Biochemist: The binder covers a face of the target's beta sheet and an adjoining loop. The target is a YokE-like PH domain-containing protein from Bacillales, and the binder is a 68-residue minibinder.

Target sequence: MFIKYDEYELLELFLSEPISIVDDIEAGEFIYSYRDNKNFRVILTMDVYKQACSLSVTYNDFTVFSGDFKEVTSIKKVENDMIISINDDERIKVKFLKQVGVELL

Starting binder: MTLTFELQIKGATEEEAAENLSEKIQAVLRVFGISEDEGGESYTLSDEEVFEDDDGSFIARAELTIRR

In silico complex, binder last:
């Protein structure tokens, strides 16, 4: 069981390469980070084979959203948004364009 | 929020592996906006070790806990 994701989609959203936690891309443990010009910061940590991720969004270092998610089935890009699915249901949308934000679906 | 990472990286020597791990720790702290001088209220390091791998290279590992 694993998180279905596309590294190129995440690169297009986060605009930077992830940090590999154990220095092995096949281990599936990553930290993605993005900061826009308004000082919103989006941090996604993922463990592909444990189907787990965490999402942190801050604005000027103040927490806007923080959550840990289990049973994550996919993380995908839809236009300029990231959609996190839990048990095959879309549950979280992270917006990257115009103003960073998090929507619970 | 508290996150724990089991960080691991190789180097050709013990010193290189330890330096590579230090750089990886700093990179992770930078992602979370934690300056290196914030200390134990923002992050902790535990279970630090460096050991030789089967191929003669060295592995440095540590547990990094971030409190944000």
């Amino acid at each position: 069981m694993f998180i279905k994701y596309d590294e190129y989609e995440l690169l297009e959203l986060f605009l930077s390469e992830p940090i590999s936690i154990v220095d092995d891309i096949e281990a599936g443990e990553f930290i993605y980070s993005y900061r826009d010009n308004k000082n919103f910061r989006v941090i996604l940590t993922m463990d592909v084979y444990k189907q787990a991720c965490s999402l942190s969004v801050t604005y000027n270092d103040f927490t806007v959203f923080s959550g840990d998610f289990k049973e994550v089935t996919s993380i995908k890009k839809v236009e300029n948004d990231m959609i996190i699915s839990i048990n095959d249901d879309e549950r979280i949308k992270v917006k990257f364009l115009k103003q960073v934000g998090v929507e619970l679906l | 929020m508290t996150l724990t990472f089991e960080l691991q990286i190789k180097g050709a020597t013990e010193e290189e592996a330890a330096e590579n791990l230090s750089e990886k720790i700093q990179a992770v702290l930078r992602v979370f906006g934690i300056s290196e001088d914030e200390g134990g209220e923002s992050y902790t390091l535990s279970d630090e070790e460096v050991f030789e791998d089967d191929d003669g290279s060295f592995i440095a590992r540590a547990e990094l806990t971030i409190r944000r």

How do they meet?

Structural biologist: All the structures and outcomes here are computed, not measured. The binder's first strand runs along the target loop at Ile21, Val22 and Asp23, while its helix covers target Ile19, Ile31 and Ile43. Each design is made from, and compared with, the best so far, called the template.

Biochemist: What does L7V do in the first strand?

Structural biologist: Predicted binding is far weaker. Binder Leu7 rests against target Ile21, and with valine the binder has no reliable placement. A shorter, beta-branched side chain may fail to reach its partner. Leucine stays.

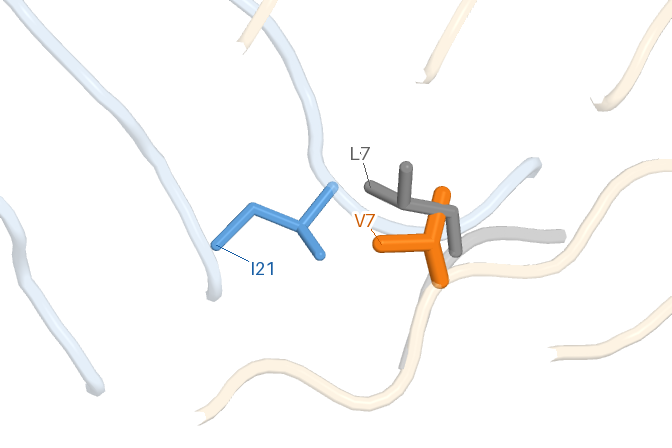
L7V beside target Ile21, with the old side chain gray, the new one orange and the target blue. Throughout, dashed lines are the polar contacts of just the one model drawn; only those that persist from model to model count as bonds in the text.

Biochemist: And M1R, at the start of that strand?

Structural biologist: It scores above the starting design and becomes the template. Methionine lies against target Ser56. Arginine instead hydrogen-bonds to target Ser66 and the Gly67 backbone and forms a salt bridge with Asp68. Its long, positively charged side chain seems well matched to this polar patch.

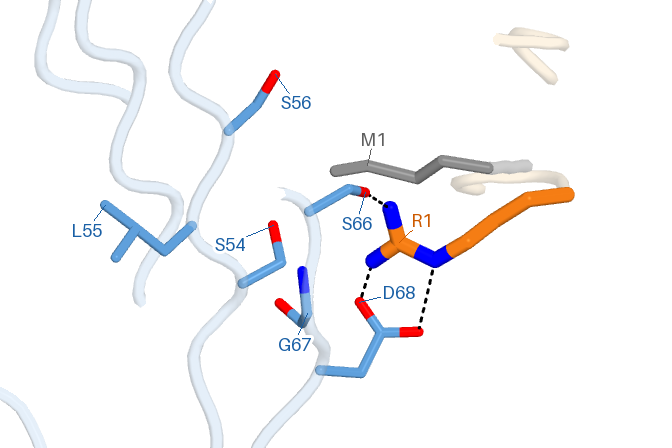
M1R with target Ser56, Ser66, Gly67 and Asp68.

Biochemist: What about I9A, farther along?

Structural biologist: Predicted binding is stronger, so alanine is kept. Binder Ile9 presses on target Asp23, which alanine hardly reaches. Binder Lys24 gains a salt bridge to Asp23 and contact with target Ile19, although binder Gln8 loses a backbone hydrogen bond to Asp23. Removing hydrophobic bulk may free the aspartate for a charged partner.

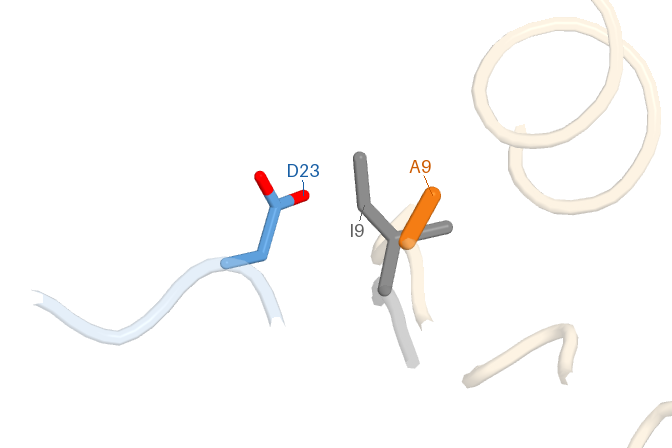
I9A beside target Asp23.

Biochemist: How does V31A fare in the helix?

Structural biologist: It is a better predicted binder and is carried forward. Valine sits against target Ser33 and Ile43, whereas alanine only grazes them, but the backbone of binder Arg30 gains a hydrogen bond to target Arg41. Perhaps the smaller residue lets the helix settle more favorably.

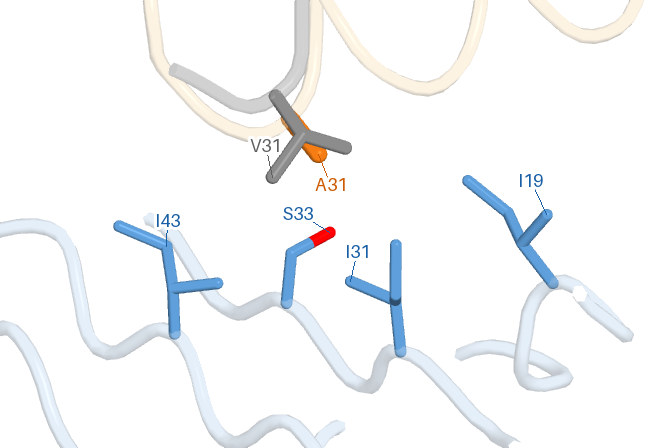
V31A among target Ile19, Ile31, Ser33 and Ile43.

Biochemist: What happens with F5K/K24H/G33E?

Structural biologist: The design scores far below the template and is dropped, with no convincing complex. In the template, Phe5 covers target Ile21, Ile31 and Thr45, Lys24 bonds to target Asp23 and the Ser20 backbone, and the loop residue Gly33 skims target Arg41 and Asp61. Burying a charge, losing a salt bridge or crowding the loop could each hurt, but their effects cannot be separated.

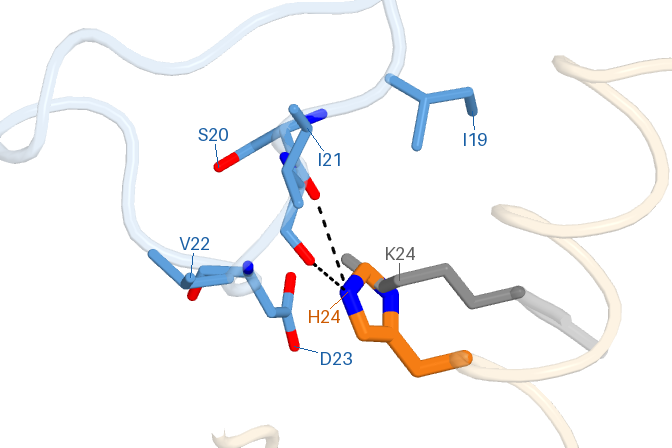
K24H beside the target loop from Ile19 to Asp23.

Biochemist: Suppose R1M restores the original methionine?

Structural biologist: Predicted binding is much weaker. Methionine touches target Ser56 but gives up the hydrogen bonds to Ser56, Ser66 and Gly67 and the salt bridge to Asp68. That supports the value of these polar interactions, and arginine remains.

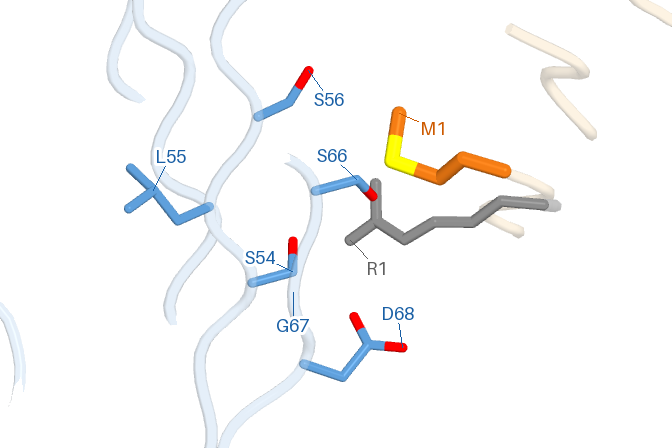
R1M with target Ser56, Ser66, Gly67 and Asp68.

Biochemist: And R1T/V28F/A31Y together?

Structural biologist: That is a far poorer predicted binder, with no dependable pose, so the template stands. Threonine is probably too short to reach target Asp68. Aromatic rings may also crowd the helix, where binder Val28 meets target Ile19 and Ile31 and binder Ala31 lies near target Ser33 and Ile43. No single mutation can be blamed.

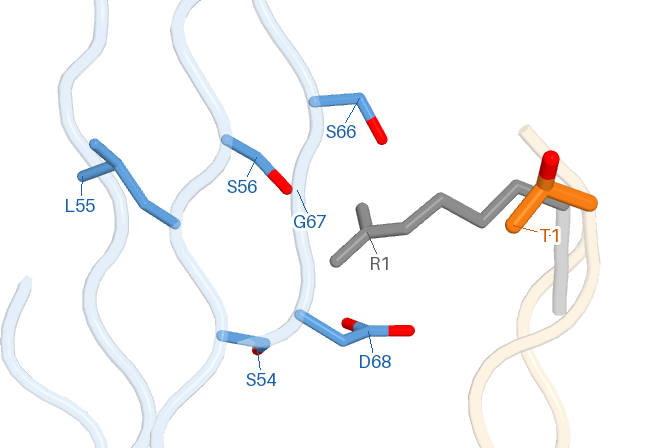
R1T laid onto the earlier design's pose, with target Ser56, Ser66, Gly67 and Asp68.

Biochemist: How does L7M compare?

Structural biologist: It scores below the template and is set aside. Methionine only brushes target Ile21, where leucine makes firm contact. Both are hydrophobic, so shape appears to matter too.

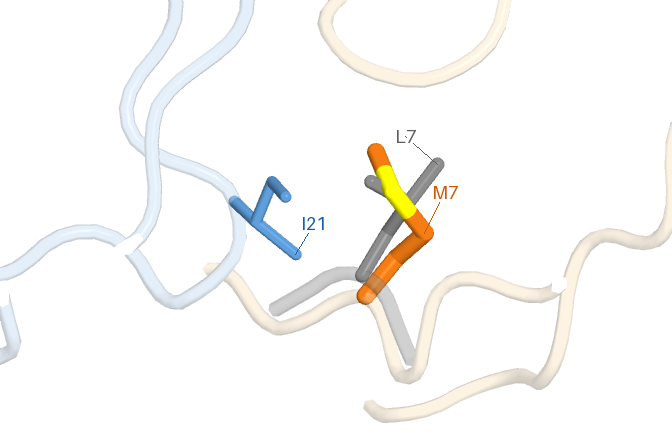
L7M beside target Ile21.

Biochemist: What does K10Y do in the same strand?

Structural biologist: Predicted binding is about the same. Tyrosine keeps lysine's backbone hydrogen bond to target Asp23 and also leans on that residue. Binder Lys24 adds packing there, and binder Gln8 gains a hydrogen bond to the target's Val22 backbone. The extra contacts bring no clear benefit, and the template is unchanged.

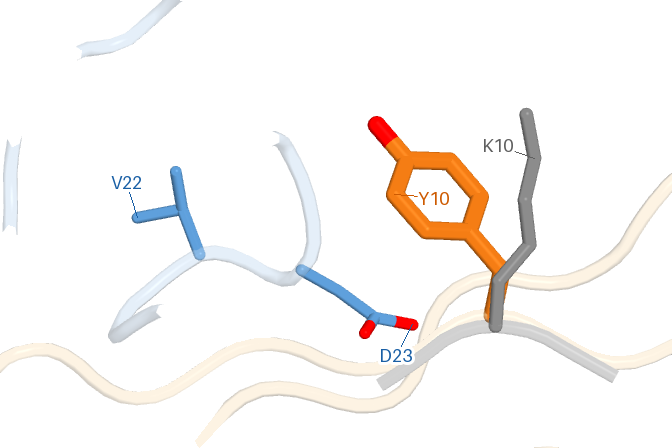
K10Y beside target Val22 and Asp23.

Biochemist: And G33Q, in the loop after the helix?

Structural biologist: It scores far below the template. Glutamine hydrogen-bonds to target Arg41 and Asp61, which glycine scarcely touches, but binder Arg30 loses its backbone bond to Arg41. That exchange may be costly, or the loop may need a backbone shape that favors glycine. Glycine is retained.

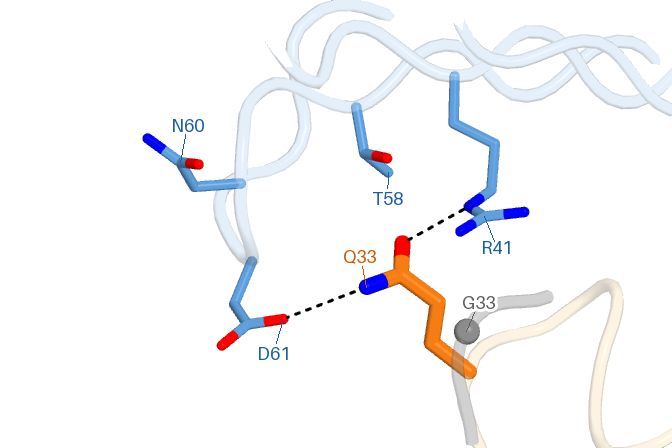
G33Q with target Arg41, Thr58, Asn60 and Asp61.

Biochemist: What comes of F5Y/F32W?

Structural biologist: Predicted binding is stronger, and both enter the template. On the strand, binder Tyr5 preserves phenylalanine's contacts with target Ile21, Ile31 and Thr45 and adds a hydrogen bond to Thr45. On the helix, binder Trp32 keeps the contact with target Ile43 and extends to Ser56. The larger rings seem to suit a hydrophobic patch with a polar rim, though neither mutation is tested alone.

Elsewhere, the backbone of binder Ala31 bonds to target Ser33, and binder Arg68 gains a salt bridge to target Asp61. Binder Arg1 loses its bond to target Gly67.

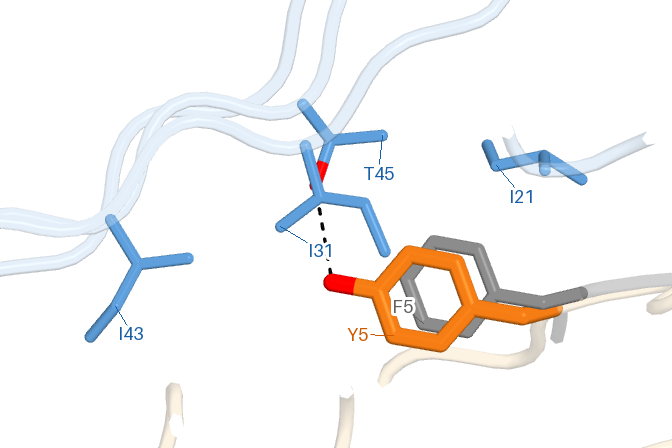
F5Y among target Ile21, Ile31, Ile43 and Thr45.

Biochemist: How about T4V in the first strand?

Structural biologist: It scores about level with the template and is not adopted. Neither threonine nor valine makes a lasting contact with the target.

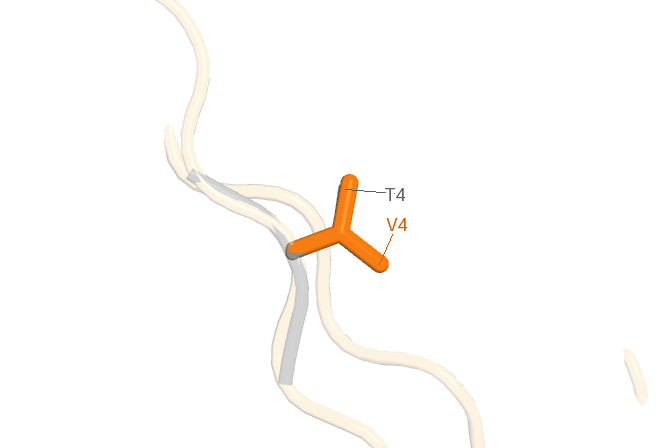
T4V, with no target residue close enough to be drawn.

Biochemist: And the combination T4V/Q8R/K10R?

Structural biologist: This is a better predicted binder and becomes the template. Binder Arg8 keeps glutamine's backbone pairing with target Ile21 and contact with Val22, and adds backbone pairing with Asp23. Binder Arg10 replaces lysine's backbone bond to Asp23 with packing and a salt bridge. Binder Lys24 gives up its own bridge to Asp23, but gains packing against target Ser20 and a bond to the Val22 backbone.

Binder Val4 still has no steady contact and is neutral alone, so the arginines probably account for the gain, in unknown shares.

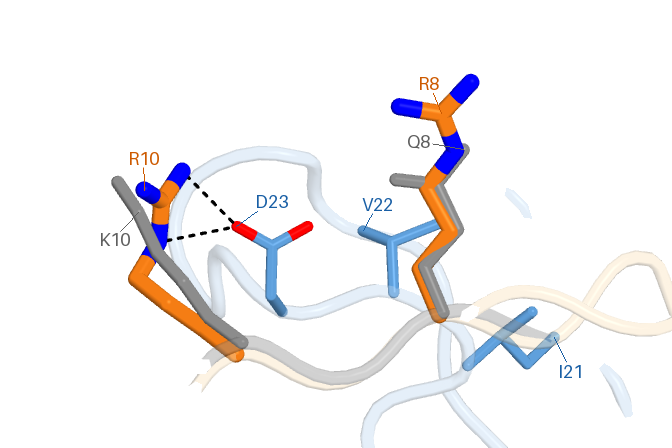
Q8R/K10R alongside target Ile21, Val22 and Asp23.

Biochemist: What does L3H change?

Structural biologist: Predicted binding hardly moves, so leucine stays. From the first strand, leucine lightly touches target Thr45, Ser54 and Ser56, and histidine is similarly loose against Ser54, Ser56 and Ser66. Neither appears to contribute much.

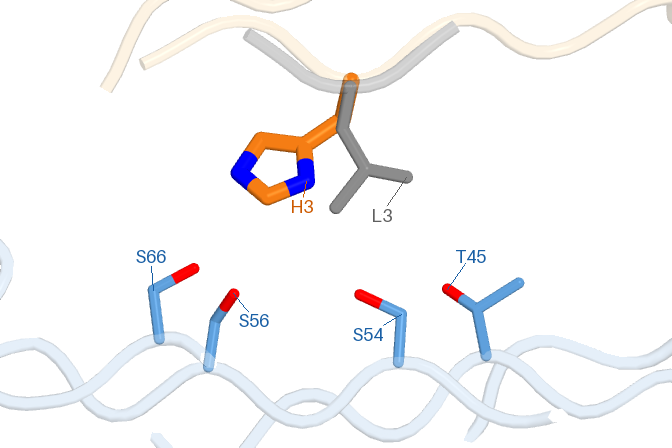
L3H with target Thr45, Ser54, Ser56 and Ser66.

Biochemist: And E6Y, on that strand too?

Structural biologist: It roughly ties with the template and is not kept. Both glutamate and tyrosine make only glancing contact with target Ile21 and Val22, which may explain why such different side chains are tolerated.

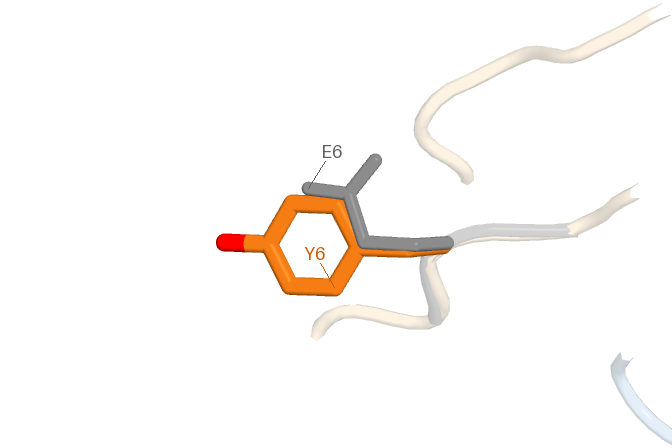
E6Y, with no target residue near enough to be drawn.

Biochemist: Where does L7Q land?

Structural biologist: It scores far below the template, and the binder can no longer be placed with confidence. A polar amide is probably a poor substitute for leucine against target Ile21. Taken with valine and methionine, this suggests that the position needs both leucine's shape and its hydrophobicity.

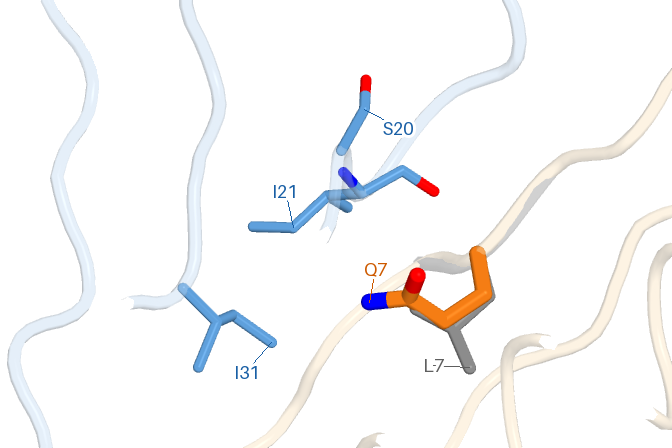
L7Q laid onto the earlier design's pose, with target Ser20, Ile21 and Ile31.

Biochemist: What about E6Y/W32L?

Structural biologist: Predicted binding is far weaker, and the template holds. Binder Tyr6 again only skims target Ile21 and Val22. Binder Leu32 touches target Ile43 but lacks tryptophan's contact with Ser56. Binder Lys24 also loses its packing against target Ser20, and binder Arg68 its backbone bond to target Thr63. Since E6Y alone is neutral, losing the broad tryptophan ring is the likely cause.

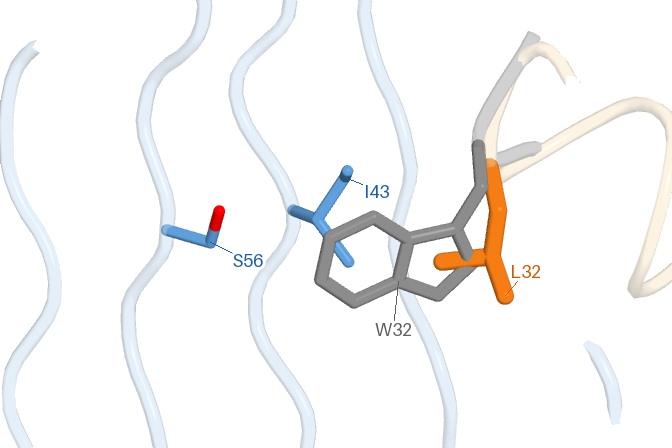
W32L beside target Ile43 and Ser56.

Biochemist: Which design is best overall?

Structural biologist: The one carrying M1R/T4V/F5Y/Q8R/I9A/K10R/V31A/F32W. It is a far better predicted binder than the start, and its interface is modelled with confidence.

Final binder: RTLVYELRARGATEEEAAENLSEKIQAVLRAWGISEDEGGESYTLSDEEVFEDDDGSFIARAELTIRR

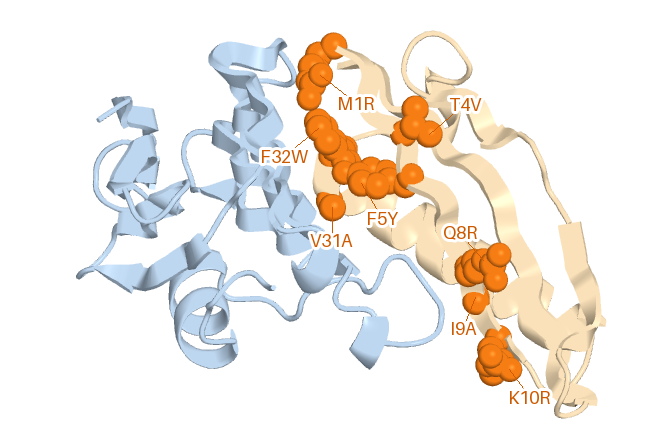
The whole final complex, with the target pale blue, the binder pale orange and side chains that differ from the start as orange spheres.

Biochemist: So what does this target want from a binder?

Structural biologist: On the binder's first strand, the predictions favor Arg1 reaching target Asp68, an aromatic Tyr5 over target Ile21, Ile31 and Thr45, and Leu7 against target Ile21. They also favor binder Arg8 and Arg10 together, pairing with the target loop's backbone and bridging to its Asp23, with a small Ala9 between them.

On the helix, they favor Lys24 bonding to that loop's backbone, a compact hydrophobic Val28 against target Ile19 and Ile31, a small Ala31, and a broad Trp32 spanning target Ile43 and Ser56. Binder Arg68, on the fourth strand, supplies a salt bridge to target Asp61.

Binder positions 3, 4 and 6 tolerate the mutations tried. The predictions argue against replacing binder Leu7 or Arg1, shrinking Trp32, or putting glutamine in place of Gly33. A charge at position 5 and bulky rings at 28 and 31 also look risky, though that evidence comes only from combined mutations.